Engineer: What is the target, and what are we starting from?

Analyst: It is a DUF4180 domain-containing protein from Clostridium, and the sequence may be one domain of it. The starting design is an 87-residue minibinder.

Engineer: Here are both sequences.
Target: MKYNVVEKLNKKYLEFNGASNEQIKSEQDSLDIISSCWESDVYNVLLHEEILSDDFFNLRTKLAGMILQKFINYRIKMVIVLNNEDRVNDRFREMMLESNKGKALGVFMDKSEAENWLLDIK
Starting binder: DLFKKAKKLIVRFYKQAKKIPSKDFVKFLKDAKPELKELEKEIKEEIKKEKKKLSKKEKKYAEQILEMAENFFEDIEKFVKKKAKKR

Modelled complex:
Amino acid sequence: MKYNVVEKLNKKYLEFNGASNEQIKSEQDSLDIISSCWESDVYNVLLHEEILSDDFFNLRTKLAGMILQKFINYRIKMVIVLNNEDRVNDRFREMMLESNKGKALGVFMDKSEAENWLLDIK
Amino acid sequence: DLFKKAKKLIVRFYKQAKKIPSKDFVKFLKDAKPELKELEKEIKEEIKKEKKKLSKKEKKYAEQILEMAENFFEDIEKFVKKKAKKR
Repeated sequence: MKYNVVEKLNKKYLEFNGASNEQIKSEQDSLDIISSCWESDVYNVLLHEEILSDDFFNLRTKLAGMILQKFINYRIKMVIVLNNEDRVNDRFREMMLESNKGKALGVFMDKSEAENWLLDIK
Repeated sequence: DLFKKAKKLIVRFYKQAKKIPSKDFVKFLKDAKPELKELEKEIKEEIKKEKKKLSKKEKKYAEQILEMAENFFEDIEKFVKKKAKKR
């Protein structure tokens, strides 16, 4: 899976925007992101919604929870940028509002807001 | 350094595991495990050898890297086993 290294205020993150046409459809597919972090030595990741399957946004599949736990184990901080509000249902939206208060997973519509949350920029 | 070598080795194993045919998975795992075990031994010996030289933070970081490398290899094994069950 292709990624870009982005630097902002002397902090780095990996950006995954779907240029490779590959998606994260399973917990095993998230190993691509973990491998990219180890290759680049960068552990902040920004995921555009295009790389995430419908199953990820369906909490009944538990895919998002499994990937999040795996990233916590590998000390990876993740933020997701959504293209539109209709991508997620009300249950996922409730989870994202609570998750945005923490430090492990953020979900935002605005890329600049996602970057600031990811990199702890005020 | 040795931790950078470990990360590169495991990334290489993952990239290979993605590309190999399922018929070759048993041989792949058989060949990869001794390499990883030898690297793990080298990392543990280096940590022990430098015990008085390393700061408390450096020791904690080294142990975390080793733990993550071991976990990632286990994840690769799971990936390979699932791929082998698909036809």

Engineer: Where on the target does the binder sit?

Analyst: Mostly on two helical stretches of the target. One runs from E27 to E39, with L31, I34 and W38 offering greasy surface and D32 and E39 offering negative charge. The other includes K70 and Y74. Loop residues D41, Y43 and R75 lie at the edges. The binder meets this site with its helices 1 and 3. Every structure and every outcome we discuss comes from computation; nothing has been measured, so whether any design really binds is unknown.

Engineer: First step, two substitutions in helix 3: F72S and D75H. Is this variant a poorer binder of the target than the incumbent?

Analyst: Yes, a poorer binder, by prediction. F72 packs on the target's L31, I34, S35, W38 and Y74; S72 only grazes L31. D75 has a salt bridge with K70 and a hydrogen bond to Y74, while H75 packs on Q28 instead. A small polar serine probably cannot fill the space of an aromatic ring, though the pair doesn't isolate either change. The starting design stays the incumbent.

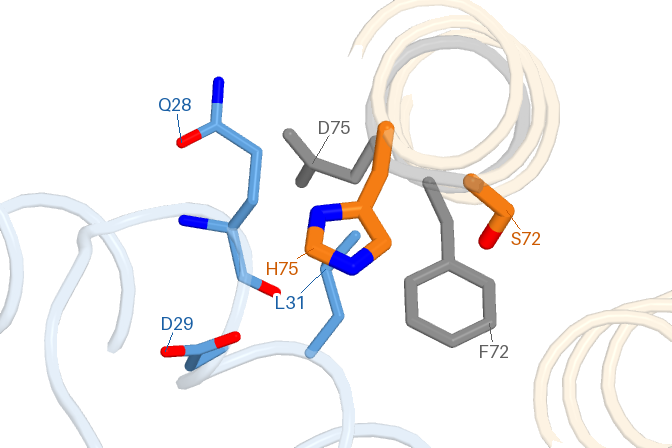
F72S and D75H, with the old binder laid onto the new pose: old side chains gray, new ones orange, and target residues Q28, D29 and L31 blue. Dashes in these pictures mark polar contacts in a single prediction; some don't hold up in repeat predictions, and the text doesn't count them.

Engineer: Next, Y14A in helix 1 with F79A in helix 3. Does the binder become less sticky toward the target?

Analyst: Yes, far less sticky, according to the model. Y14 packs on L31, D32 and S35 and hydrogen-bonds to D32; F79 packs on Q28. With both as alanine, the model no longer places the binder reliably, so there are no new contacts to compare. Losing two aromatic side chains at once is a likely reason. The incumbent is unchanged.

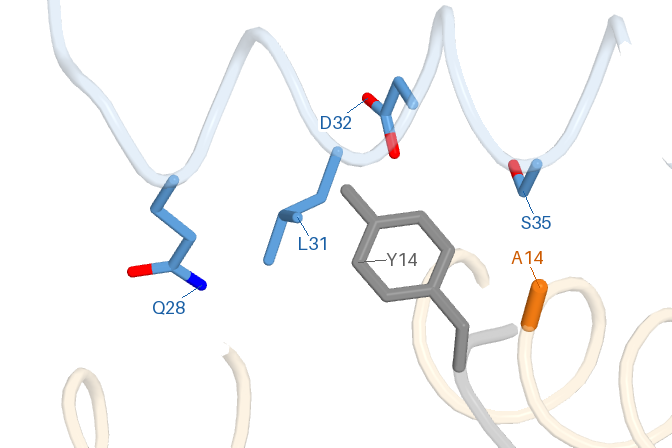
Y14A, with target residues Q28, L31, D32 and S35.

Engineer: Now N71R and K82D, both in helix 3. What do they do to binding?

Analyst: They leave predicted binding about unchanged. N71 touches the target through a backbone hydrogen bond to Y74. R71 keeps that bond and adds packing on N73 and Y74, while D82 keeps K82's hydrogen bond to Q28. Elsewhere, the binder's Q64 loses its packing on R75. Perhaps gain and loss roughly cancel. Neither substitution is carried forward.

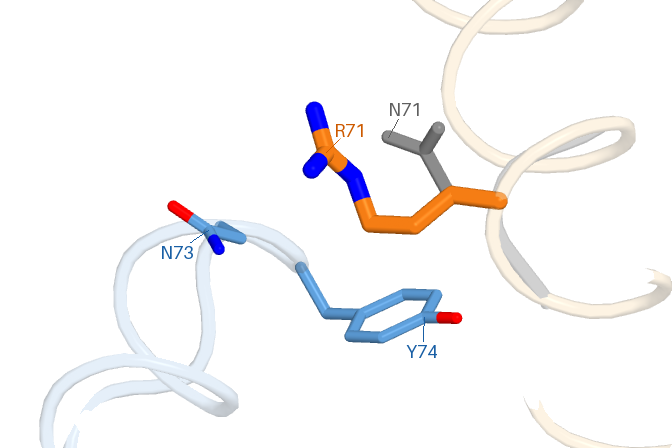
N71R, with target residues N73 and Y74.

Engineer: Claim: the variant with A69I and K82E, again in helix 3, is a better binder than the incumbent. Agree or disagree?

Analyst: Agree, it is predicted to bind better. Both A69 and I69 pack on W38, but isoleucine is larger and greasier, which plausibly suits that aromatic surface. E82 gives up K82's hydrogen bond to Q28 and makes only slight contact there. The two changes are untested apart, so the credit is shared. Both carry forward.

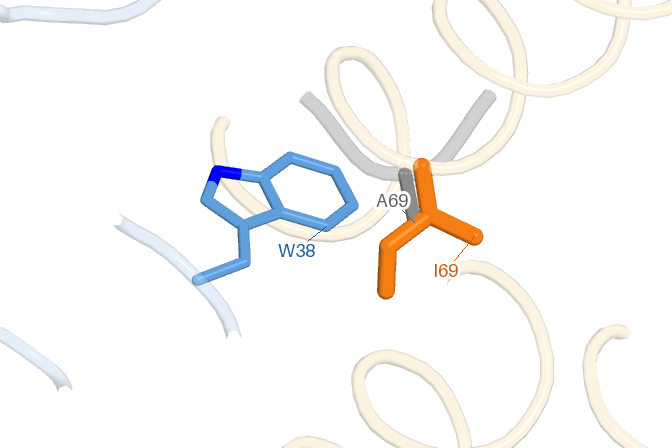
A69I, with target residue W38.

Engineer: On that new incumbent, evaluate K7R and K18E, both in helix 1.

Analyst: The variant probably underperforms the incumbent. K7 packs on W38 and hydrogen-bonds to Y43. R7 trades the Y43 bond for a salt bridge with D41 and a side-chain hydrogen bond to the backbone of W38. K18 has a salt bridge with D32, whereas E18 puts negative charge near negative charge. That repulsion is a likely contributor. Neither is kept.

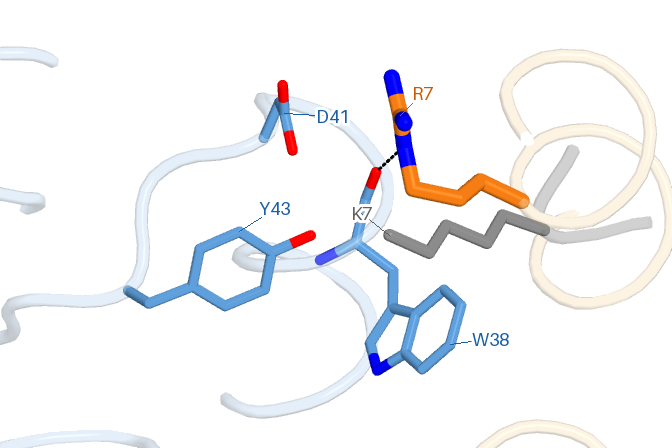
K7R, with target residues W38, D41 and Y43.

Engineer: Then N71D in helix 3 and R87S at the C-terminal end. Is this variant a poorer binder than the incumbent?

Analyst: No, a better binder, by prediction. In the incumbent, N71 makes only slight contact with Y74; D71 shows a backbone hydrogen bond to it. Because the backbone makes that bond, it doesn't show what the acidic side chain contributes. Position 87 has no lasting target contact before or after. The contacts leave the gain largely unexplained. Both substitutions join the incumbent.

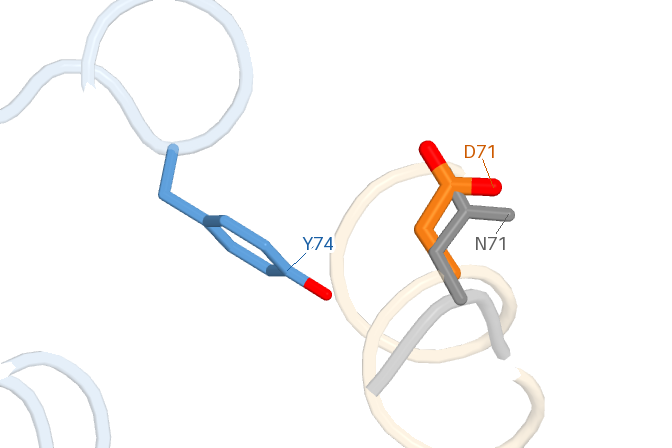
N71D, with target residue Y74.

Engineer: I10V in helix 1 and F72I in helix 3. Does the binder become less sticky?

Analyst: Yes, much less sticky in the prediction. V10 still packs on W38, as I10 does. I72 keeps W38, Y74 and the backbone hydrogen bond to Y74, but loses L31, I34 and S35. Isoleucine is greasy but has no ring, so it probably covers less of the site than phenylalanine. Valine's smaller size may matter too. The incumbent stands.

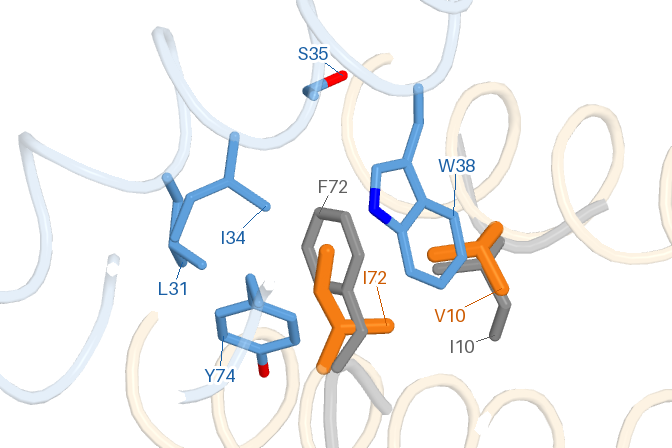
F72I and I10V, with target residues L31, I34, S35, W38 and Y74.

Engineer: What do I10F in helix 1 and F79Q in helix 3 do to binding?

Analyst: They impair it badly, by prediction. F10 packs on W38 just as I10 does, and Q79 packs on Q28 and L31, which F79 only lightly meets in this incumbent. Listed contacts at both positions therefore hold or grow, and they don't explain the drop. The one nearby loss is F72's packing on S35. Neither change is kept.

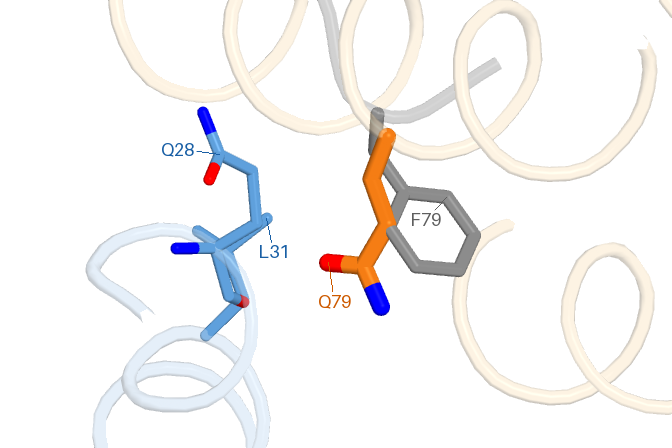
F79Q, with target residues Q28 and L31.

Engineer: Claim: F25A in helix 2 plus K53G in a loop makes a better binder than the incumbent. Agree or disagree?

Analyst: Agree, it is expected to bind better. Neither position has a lasting target contact before or after, so any effect must be indirect. In the new model, the binder's V11 packs on S35, W38 and E39, while M68 loses W38. Why these distant changes would do that isn't clear from the contacts. Both carry forward.

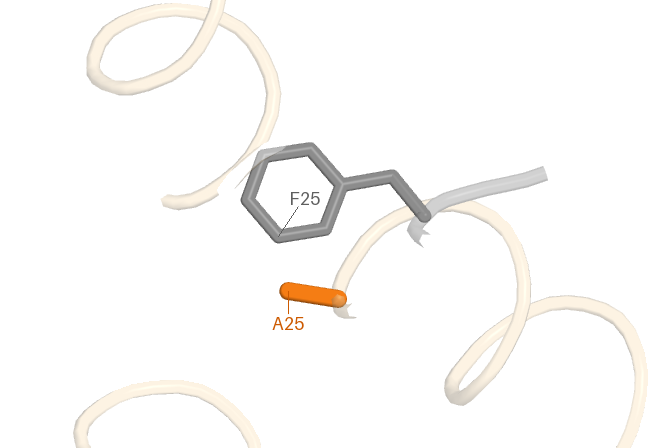
F25A, with no target residue close enough to be drawn.

Engineer: Evaluate Y14M in helix 1 with D75E in helix 3.

Analyst: The variant probably underperforms the incumbent by a wide margin. Y14 packs on L31, D32 and S35 and hydrogen-bonds to D32; M14 keeps only L31. E75 retains D75's packing on L31 and its salt bridge with K70, but not the hydrogen bond to Y74. Methionine is greasy but lacks tyrosine's ring and hydroxyl, a plausible part of the loss. The incumbent remains.

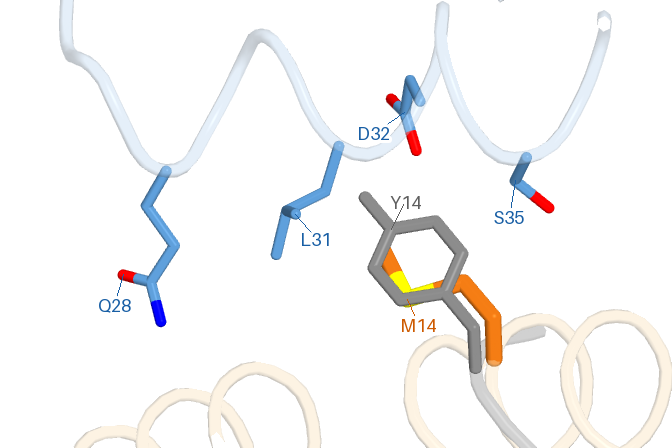
Y14M, with target residues Q28, L31, D32 and S35.

Engineer: K15T in helix 1 and F72Y in helix 3. Is this variant a poorer binder than the incumbent?

Analyst: Yes, a poorer binder, the model predicts. K15 has a salt bridge with E39; the uncharged T15 has no steady target contact. Y72 keeps most of F72's packing and gains a side-chain hydrogen bond to the backbone of L31, but loses S35. Losing the charge pair is one likely cost, though the tyrosine's share is unknown. Neither is adopted.

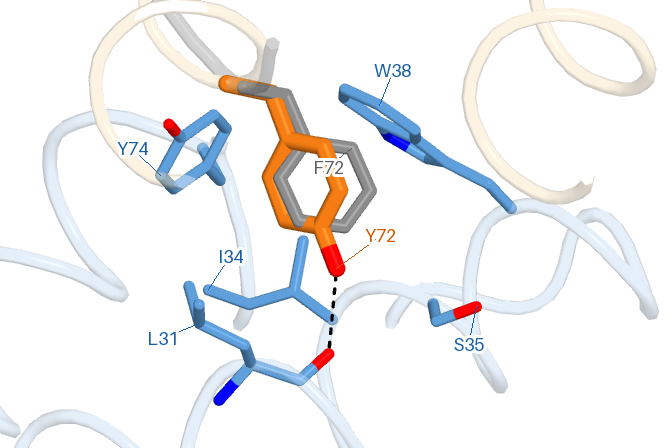
F72Y, with target residues L31, I34, S35, W38 and Y74.

Engineer: I76S and E82Q, both in helix 3. Less sticky?

Analyst: Yes, far less sticky, by prediction. Position 76 brushes L31 and position 82 brushes Q28, before and after alike. Serine is smaller and more polar than isoleucine, a poorer match for a leucine, but such slight contacts hardly account for so large a drop. I69 also loses its packing on W38. The incumbent keeps I76 and E82.

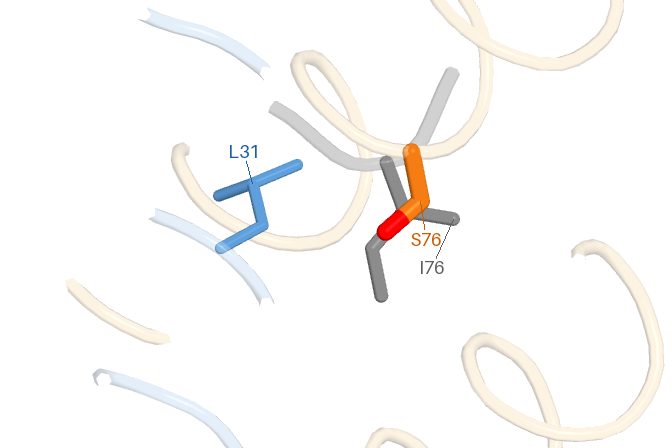
I76S, with target residue L31.

Engineer: What do K18R in helix 1 and I76V in helix 3 do to binding?

Analyst: They impair it, according to the prediction. R18 keeps K18's salt bridge with D32, adds one with E22 and packs on D32. V76 touches L31 as lightly as I76 does. The contacts at the changed positions don't explain the result; the visible losses are elsewhere, where F79 drops both Q28 and L31. Nothing carries forward.

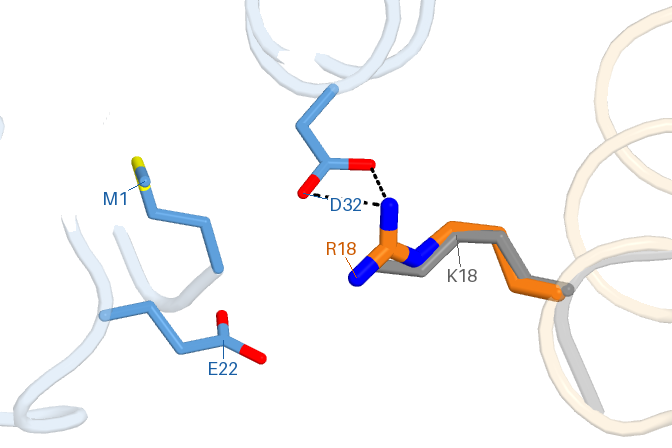
K18R, with target residues M1, E22 and D32.

Engineer: Claim: K7R in helix 1, this time with F72Q in helix 3, is a better binder than the incumbent. Agree or disagree?

Analyst: Disagree; it is predicted to bind worse. R7 again gains the salt bridge with D41 and loses the hydrogen bond to Y43. Q72 hydrogen-bonds to Y74 and packs on it, but abandons L31, I34, S35 and W38. A polar side chain is probably a poor substitute on that greasy surface. The incumbent holds.

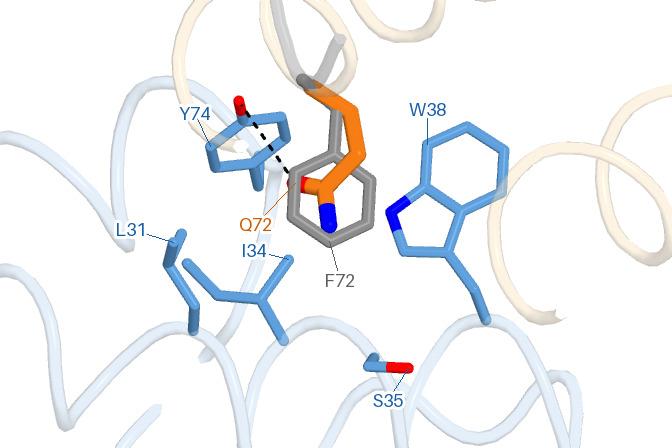
F72Q, with target residues L31, I34, S35, W38 and Y74.

Engineer: Evaluate D75W and F79V, both in helix 3.

Analyst: The variant probably outperforms the incumbent. D75 packs on L31, with a salt bridge to K70 and a hydrogen bond to Y74. W75 gives up those polar links and packs on E27, L31, I34, K70 and Y74. V79 still packs on Q28 and L31, as F79 does. Tryptophan's large aromatic surface plausibly accounts for the wider contact, though the pair leaves valine's share open. Both carry forward.

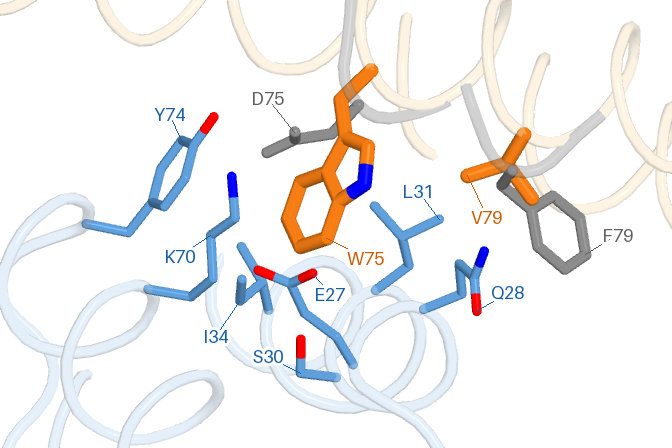
D75W and F79V, with target residues E27, Q28, S30, L31, I34, K70 and Y74.

Engineer: Now F72L, with W75D restoring the original residue at 75. Is this variant a poorer binder than the incumbent?

Analyst: Yes, a much poorer binder, by prediction. D75 recovers the salt bridge with K70 and the hydrogen bond to Y74, but loses W75's packing on E27, I34 and Y74. L72 keeps I34, W38 and Y74 yet drops L31 and S35. Two aromatic rings go at once, which likely costs packing surface. The incumbent keeps F72 and W75.

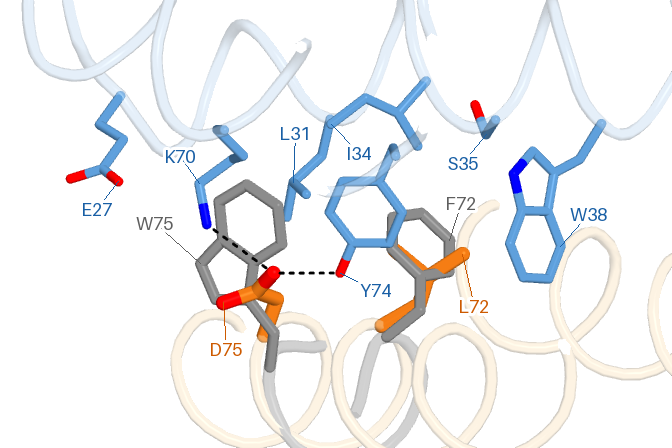
F72L and W75D, with target residues E27, L31, I34, S35, W38, K70 and Y74.

Engineer: And Y14H in helix 1 with F72L in helix 3: less sticky?

Analyst: Yes, far less sticky in the model. H14 keeps Y14's packing and its hydrogen bond to D32, and adds one to S35. L72, however, now only skims L31. The whole pose shifts, and W75 loses E27 and I34. Leucine's lack of a ring may weaken the anchor at 72, but histidine's effect can't be separated. The incumbent stays.

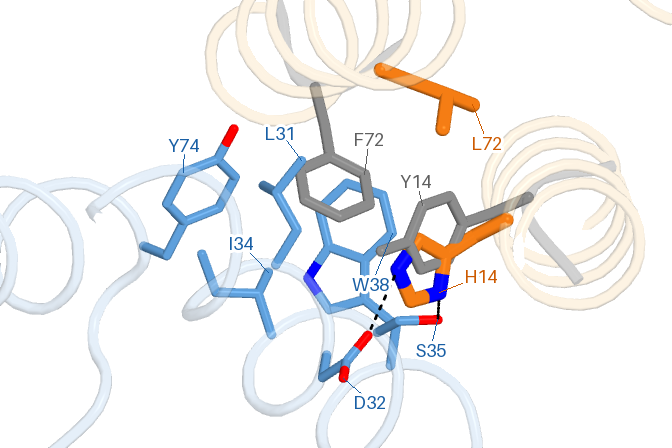
Y14H and F72L, with target residues L31, D32, I34, S35, W38 and Y74.

Engineer: So which design ends up best?

Analyst: The incumbent from the D75W and F79V step, carrying F25A, K53G, A69I, N71D, D75W, F79V, K82E and R87S. It is predicted to bind far better than the starting design, and its modelled interface is confident.
Final binder: DLFKKAKKLIVRFYKQAKKIPSKDAVKFLKDAKPELKELEKEIKEEIKKEKKGLSKKEKKYAEQILEMIEDFFEWIEKVVKEKAKKS

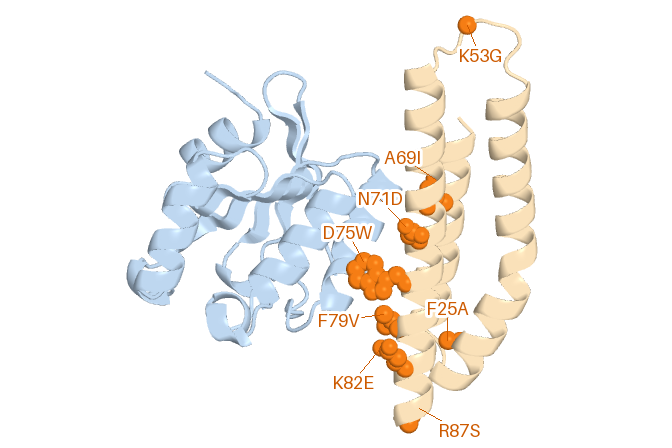
The whole final complex, target pale blue and binder pale orange, with the side chains that differ from the start as orange spheres.

Engineer: What does this target want from a binder?

Analyst: The predictions favor a greasy, ring-bearing core on helix 3, framed by positive charge on helix 1. F72 is the clearest anchor: serine, isoleucine, tyrosine, glutamine and leucine all appear in weaker variants, though always beside another change. At 75, a broad tryptophan is favored over aspartate, with histidine and glutamate also in losing pairs. I69 and I10 cover W38; isoleucine is favored at 10 over valine or phenylalanine, again from paired tests. I76 meets L31, and both serine and valine there come with losses.

On helix 1, keep Y14, whose ring and hydrogen bond serve L31, D32 and S35; alanine, methionine and histidine all sit in far weaker variants. Keep lysine at 7, 15 and 18, facing W38 and Y43, E39, and D32. Arginine at 7 or 18 makes good-looking contacts yet never comes with a gain, so a richer contact list alone is not a promise.

What to avoid, on these predictions, is small or polar side chains at 72, and negative charge at 18, next to D32. Position 79 is less settled: valine is in the best design, while alanine and glutamine are in much weaker ones. The gains involving positions 25, 53, 71, 82 and 87 are the least explained, so treat them as observations about this design rather than rules.